User: The binder covers a patch of helices, strands and loops on an archaeal polymerase nucleotidyl transferase domain-containing protein.

The target sequence is MKSKKSVETDIIKKQVNKILQDLGTSAQKIILFGSRARKDFTPLSDYDVLIITEKPFEINKKMSISKNIRQYLAHLGLDVDVTIKSVNEVNILKDKPGSIVRNALKEGIAL

The starting binder is MKKSYKKLKKIINSKDFKEEGDLDKHLKLNKKANKILKKDFGFKLYPFDYEDGKQLLKLVKKQI

Structure prediction before any mutation:
């Protein structure tokens, strides 16, 4: 049975959107995947999140955004792993067997 | 850091990392790469795919 949204995922969505807005950008979609989406997690399991953006970012920017999101949510007791891909990158990667993006789209839950 | 860069490059350019056909193997290699990134280069970006990895290698090469 697929996991539904929770208080924790609502917090993740709100803070991801706030952090991106503060950086002058936005998410087209935020997808929870991995053990939290599959409902095979423990209380110590990470939240795996795919952030889909309209425009691509250079690797330095992806690292900065990931760090900011991870640090903020860690203060709230949430361990979050972030993957950032543009709409165009998702369109390419969704067809690649075994890719992180395809897996996230297949098993994930839109937040 | 020259040895660490070579190890990182080998992981990212390996078949199991590049093709991502087995997600579990890819993610295990991802964790191995991130141990090197955190310890020797001060970065963390987990998880990342081959396309991000190529740009990451260029970034860390500037530090050696």
């Amino acid at each position: 049975m697929k996991s539904k949204k929770s208080v924790e995922t609502d917090i993740i969505k709100k803070q991801v959107n706030k952090i991106l807005q503060d950086l002058g950008t936005s998410a087209q979609k935020i997808i929870l995947f991995g053990s939290r989406a599959r409902k095979d997690f423990t209380p110590l399991s990470d939240y795996d999140v795919l952030i889909i953006t309209e425009k691509p970012f250079e690797i330095n920017k992806k690292m900065s955004i990931s760090k900011n999101i991870r640090q903020y949510l860690a203060h709230l007791g949430l361990d979050v792993d972030v993957t950032i891909k543009s709409v165009n990158e998702v369109n390419i990667l969704k067809d690649k067997p075994g890719s992180i993006v395809r897996n996230a789209l297949k098993e994930g839950i839109a937040l | 850091m020259k040895k660490s860069y070579k190890k990182l490059k080998k992981i990212i350019n390996s078949k199991d990392f590049k093709e991502e056909g087995d997600l579990d193997k890819h993610l295990k290699l991802n964790k191995k790469a991130n141990k090197i990134l955190k310890k020797d280069f001060g970065f963390k970006l987990y998880p990342f795919d081959y396309e991000d990895g190529k740009q990451l290698l260029k970034l860390v090469k500037k530090q050696i």

What is that surface like?

Advisor: It mixes hydrophobic target residues (I59, M63, I100) with charged ones (K62, R70, D81, K85, E89), beside a loop running from K96 to S99. Every structure and binding outcome here is computed from modeled complexes, not measured.

User: The first round is Y46R/D52Y. What happens?

Advisor: Binder Y46 rests against target D81, while binder D52 touches target I59 and forms salt bridges with K62 and K85, close to the like-charged E89. The pair is predicted to be severely damaging. No reliable pose emerges, so the cause is unclear, though tyrosine cannot supply those salt bridges.

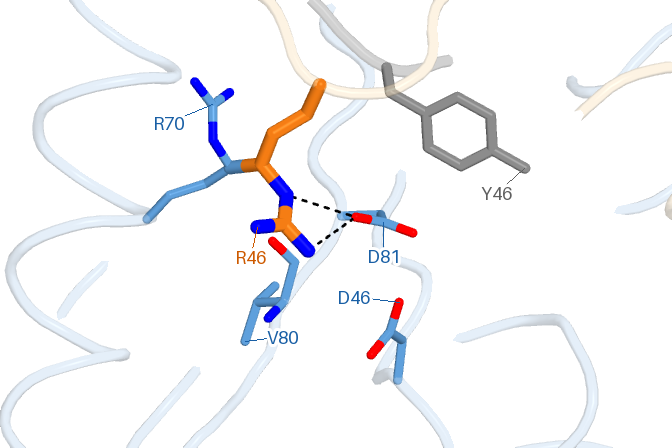
Y46R near target D46, R70, V80 and D81, with the old side chain gray, the new one orange and target residues blue. The close-ups each come from a single predicted structure, whose polar contacts are dashed; some don't hold up in repeat predictions, and the text doesn't count them.

User: What about E19A/D52S?

Advisor: Binder E19 only grazes target K96 and P97, and D52 bridges the target lysines. Affinity is expected to fall sharply. The binder again has no dependable placement, perhaps because serine is short and uncharged.

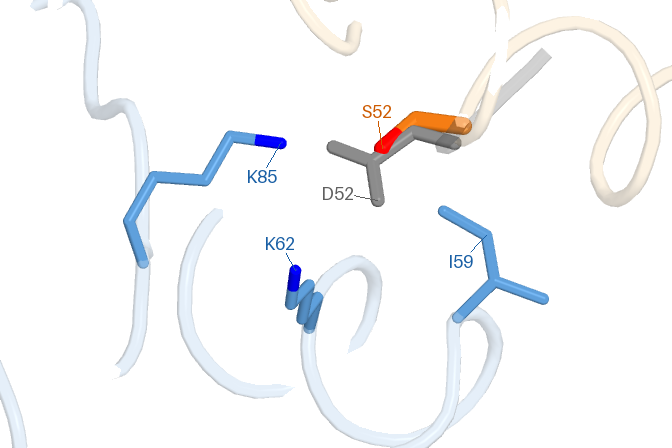
D52S with target I59, K62 and K85.

User: And E20I/D49I?

Advisor: Binder E20 lies against target K96 and S99, and binder D49 pairs with target K85. These replacements are predicted to be highly damaging. The model settles on no convincing complex; removing acids beside lysines is a plausible cause. The starting binder remains the best design so far.

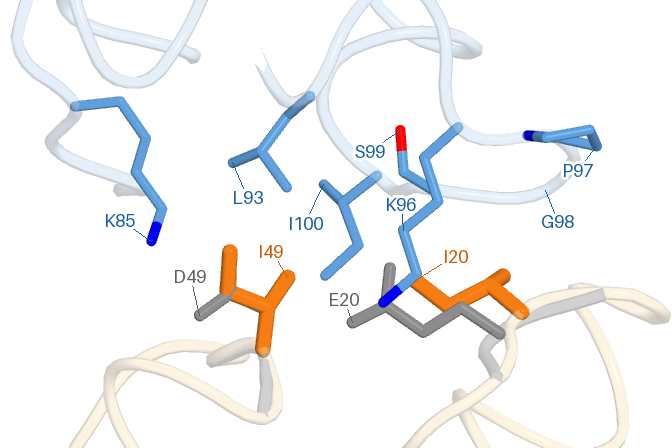
E20I/D49I laid onto the earlier pose, with target K85, L93 and the K96 to I100 stretch.

User: How does F43M/Y46F fare?

Advisor: Binder F43 contacts target M63, and Y46 contacts target D81. The pair is predicted to be advantageous and becomes the best design so far. Both new residues keep those partners. Binder L56 takes over from L59 against target M63, binder D49 reaches target L93, and binder E20 gains a backbone hydrogen bond with target G98. Flexible methionine may let the interface settle, but either replacement could be responsible.

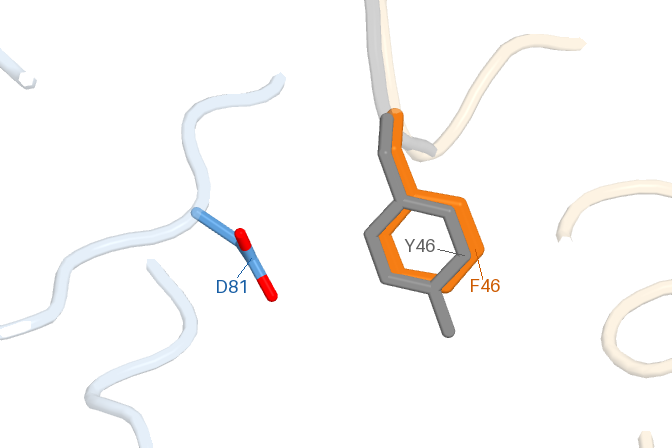
Y46F beside target D81.

User: On that background, what does L23F/Q55Y do?

Advisor: Binder L23 sits against target G98, I100 and N103, and binder Q55 touches target I59 and hydrogen bonds to its backbone. The pair is predicted to be tolerated, with no clear gain, and is not kept. F23 adds contact with target S99, while Y55 loses the hydrogen bond, so the effects may cancel.

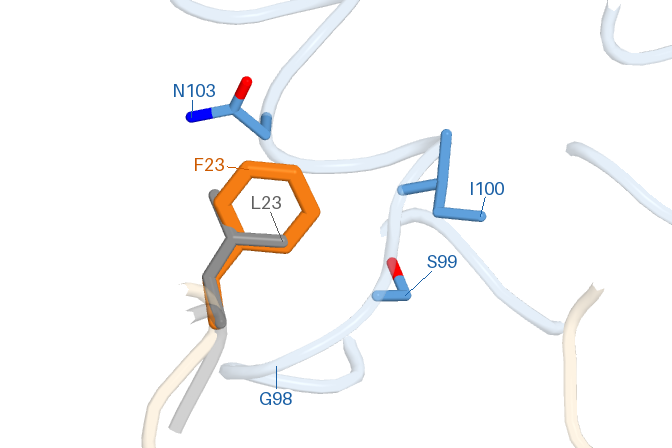
L23F with target G98, S99, I100 and N103.

User: And L23Y alone?

Advisor: It replaces the same leucine against target G98, I100 and N103. This is expected to enhance affinity and is carried forward. Y23 reaches target S99 and hydrogen bonds to N103, while binder E19 takes over from E20 at target K96 and G98. A broad ring with a polar tip seems to suit this partly polar spot.

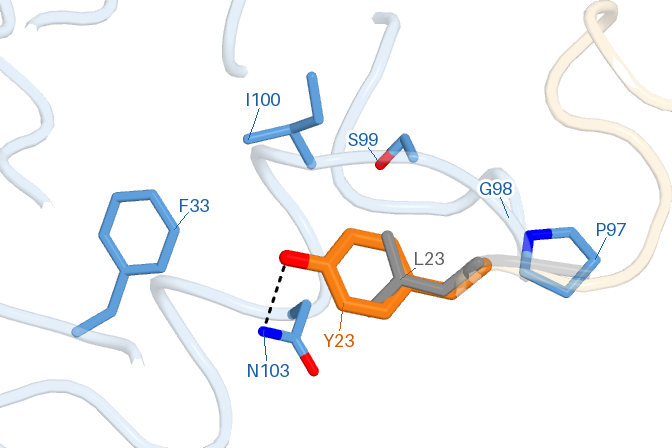
L23Y among target F33, P97 to I100, and N103.

User: What comes of F46Q/D52M?

Advisor: Binder F46 leans on target D81, and D52 pairs with target K62 and K85. A large loss of affinity is expected. Q46 moves to target V82, and M52 keeps only target I59. Hydrophobic contact alone probably cannot stand in for the salt bridges, though losing the ring may also matter.

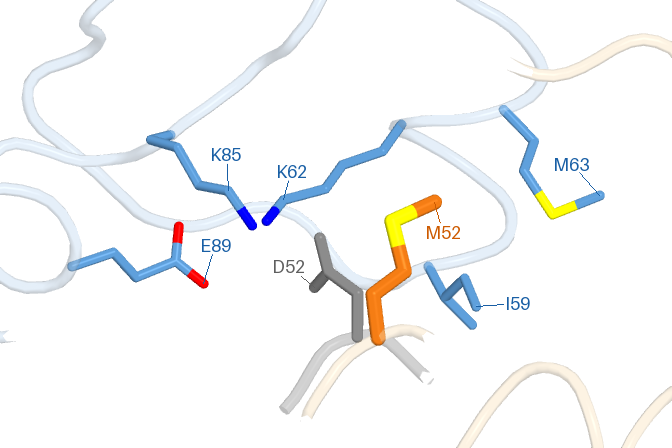
D52M with target I59, K62, M63, K85 and E89.

User: How about Y23S/P47A?

Advisor: Binder Y23 covers target G98 to I100 and bonds to N103, and binder P47 also touches I100. The prediction is that this is very damaging. S23 makes no lasting contact, A47 only brushes target T83 and I100, and the binder shifts. Both smaller side chains likely leave I100 poorly covered.

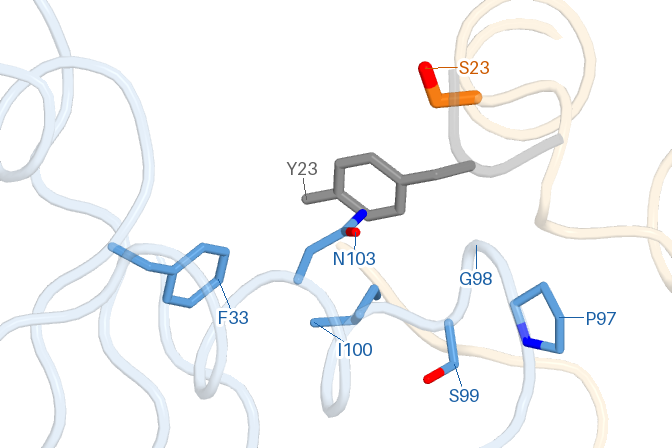
Y23S near target F33, P97 to I100, and N103.

User: What does H26V/D52H give?

Advisor: Binder H26 touches target I100, and D52 holds its salt bridges. The pair is expected to reduce affinity. V26 still meets I100, and H52 hydrogen bonds to target K62 and K85, which suggests that neutral bonds make up only partly for the charge.

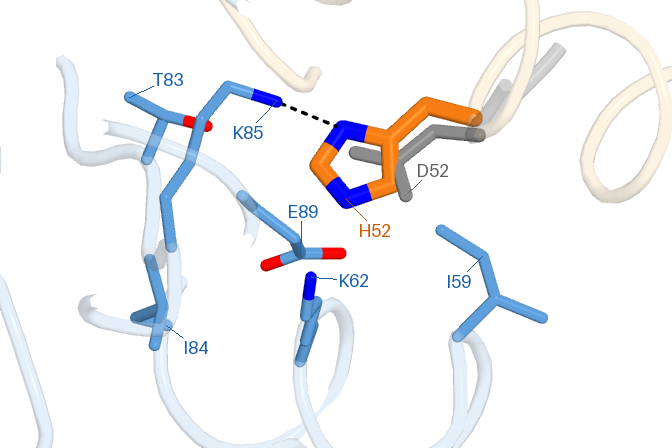
D52H with target I59, K62, K85 and E89.

User: And L27W/D52Y?

Advisor: Binder L27 now scarcely reaches target I100, while D52 engages both lysines. This round is predicted to be strongly damaging. W27 spreads over target F33, D48 and I100, but Y52 retains only target I59. The added surface apparently fails to offset the lost charge pairs, or the bulk is itself a burden.

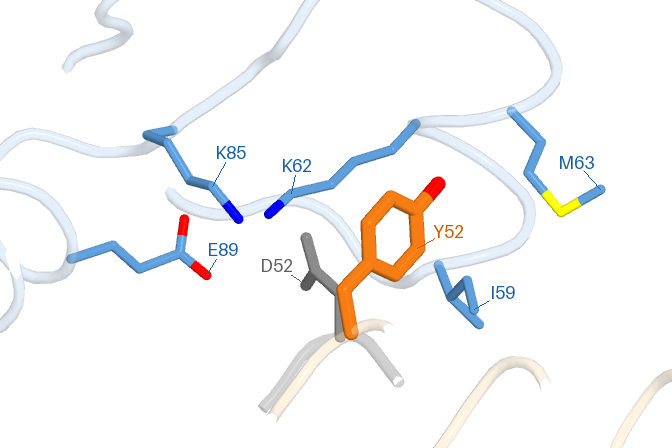
D52Y with target I59, K62, M63, K85 and E89.

User: What follows from D52Q/L59I?

Advisor: Binder D52 has its usual lysine partners, and binder L59 lies against target I59 and N60. Affinity is expected to drop. Q52 hydrogen bonds to target K85 but loses K62, and the binder's new isoleucine hardly meets the target. Either loss could outweigh a new salt bridge from binder K44 to target D81.

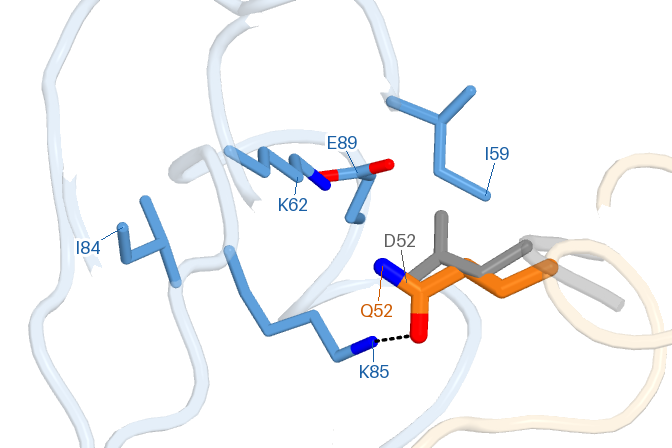
D52Q with target I59, K62, I84, K85 and E89.

User: Does K44Y change anything?

Advisor: Binder K44 rests against target R70, positive beside positive. The replacement is predicted to be tolerated, with little change, so the L23Y design stays the best design so far. Y44 keeps the R70 contact and hydrogen bonds to target D81. The contacts do not explain why this brings no gain.

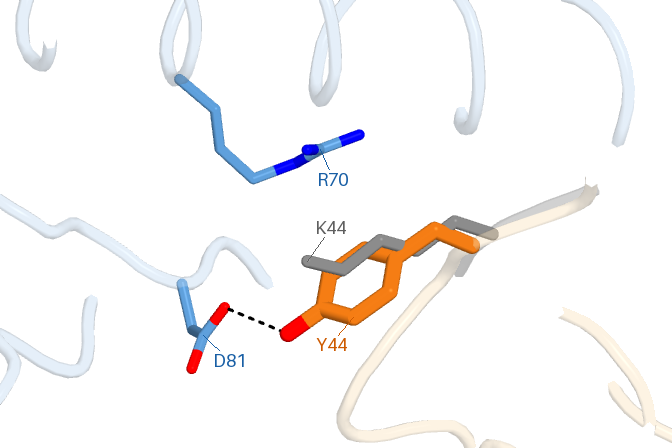
K44Y with target R70 and D81.

User: What about F48L/D49S?

Advisor: Binder F48 skims target I100, and D49 pairs with target K85 and touches L93. The combination is predicted to be damaging. L48 has no stable target contact, and S49 keeps L93 but offers K85 only a hydrogen bond. The missing charge may be the cost, although F48 could also support the binder's loop.

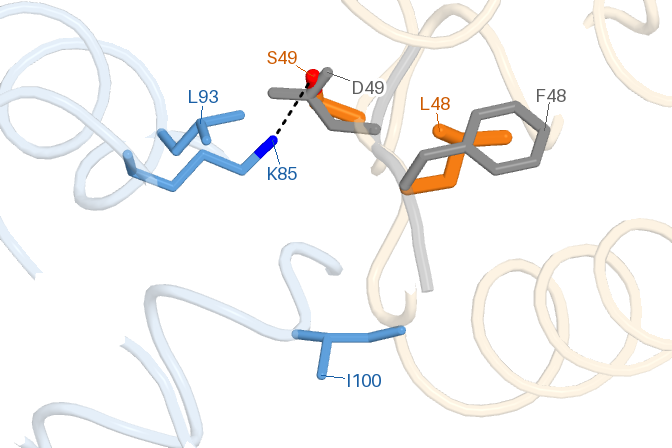
F48L/D49S with target K85, L93 and I100.

User: How does Y23I/H26Y turn out?

Advisor: Binder Y23 spans the target loop and N103, with H26 against target I100. This is expected to reduce affinity greatly. Y26 still touches I100, but I23 loses steady contact, so a ring at 26 seems no substitute for one at 23.

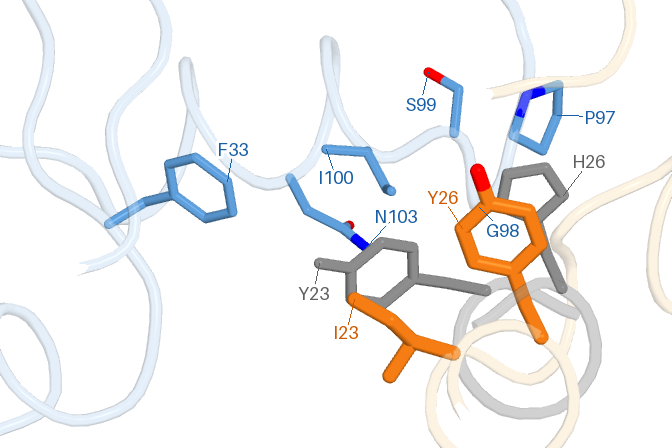
Y23I/H26Y near target F33, P97 to I100, and N103.

User: And Y23T by itself?

Advisor: The binder tyrosine it replaces contacts target G98, S99, I100 and N103. The replacement is predicted to be damaging. T23 makes no sustained contact, and binder E19 lets go of the target loop. Threonine has a hydroxyl but probably lacks the reach to use it.

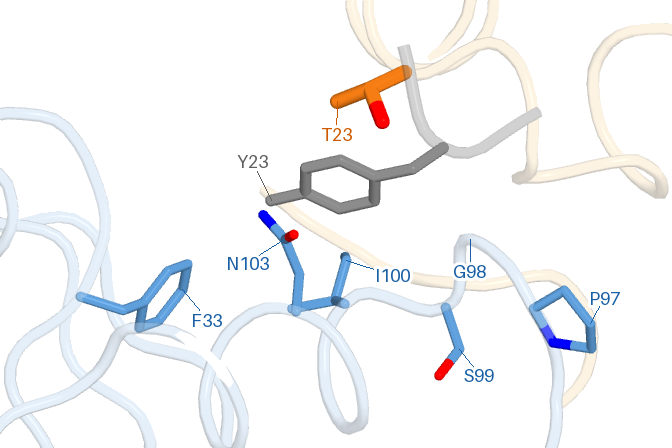
Y23T near target F33, P97 to I100, and N103.

User: What does K44R/D52E do?

Advisor: Binder K44 lies beside target R70, and D52 touches target I59 while bridging K62 and K85. The pair is expected to enhance affinity and is kept. R44 stays by R70 and forms a salt bridge with target D81, E52 preserves the aspartate's contacts, and binder P47 now meets target T83. Adding a charge pair while keeping the others plausibly helps, though neither replacement is tested alone.

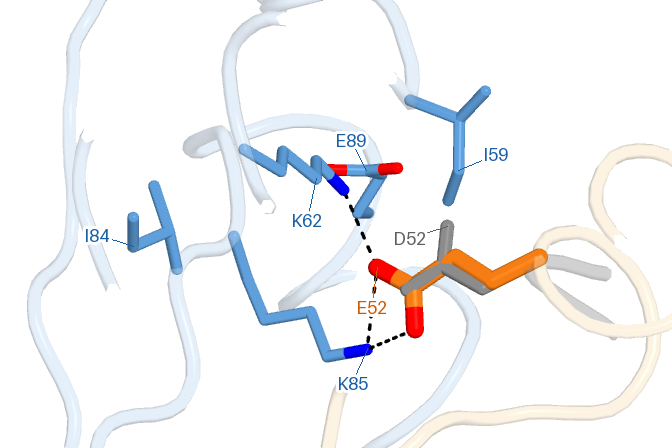
D52E with target I59, K62, I84, K85 and E89.

User: Which design is best overall?

Advisor: The one carrying L23Y/F43M/K44R/Y46F/D52E. It is predicted to bind far better than the start, with a confidently modeled interface.

Its sequence is MKKSYKKLKKIINSKDFKEEGDYDKHLKLNKKANKILKKDFGMRLFPFDYEEGKQLLKLVKKQI

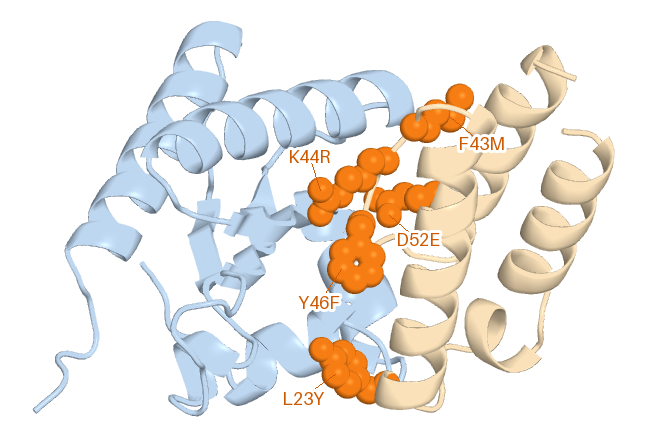
The final complex, with the target pale blue, the binder pale orange and the side chains that differ from the start as orange spheres.

User: So what does this target want from a binder?

Advisor: The predictions favor an acid at binder position 52, facing target K62 and K85. Every uncharged residue tried there fares worse, though always alongside another replacement. An acid at binder 49, also facing K85, looks worth keeping, with the same caveat.

At binder 23 they favor tyrosine, which covers the target loop and bonds to N103. Binder H26 and P47 help cover target I100, and binder L45, L56 and L59 supply hydrophobic contact around target I59 and M63. Near target D81, the favored design has arginine at 44 and phenylalanine at 46, each introduced as part of a pair.

The models argue against short or beta-branched side chains at 23, and against giving up the acids that face the target's lysines, even for hydrogen bonds or more hydrophobic surface.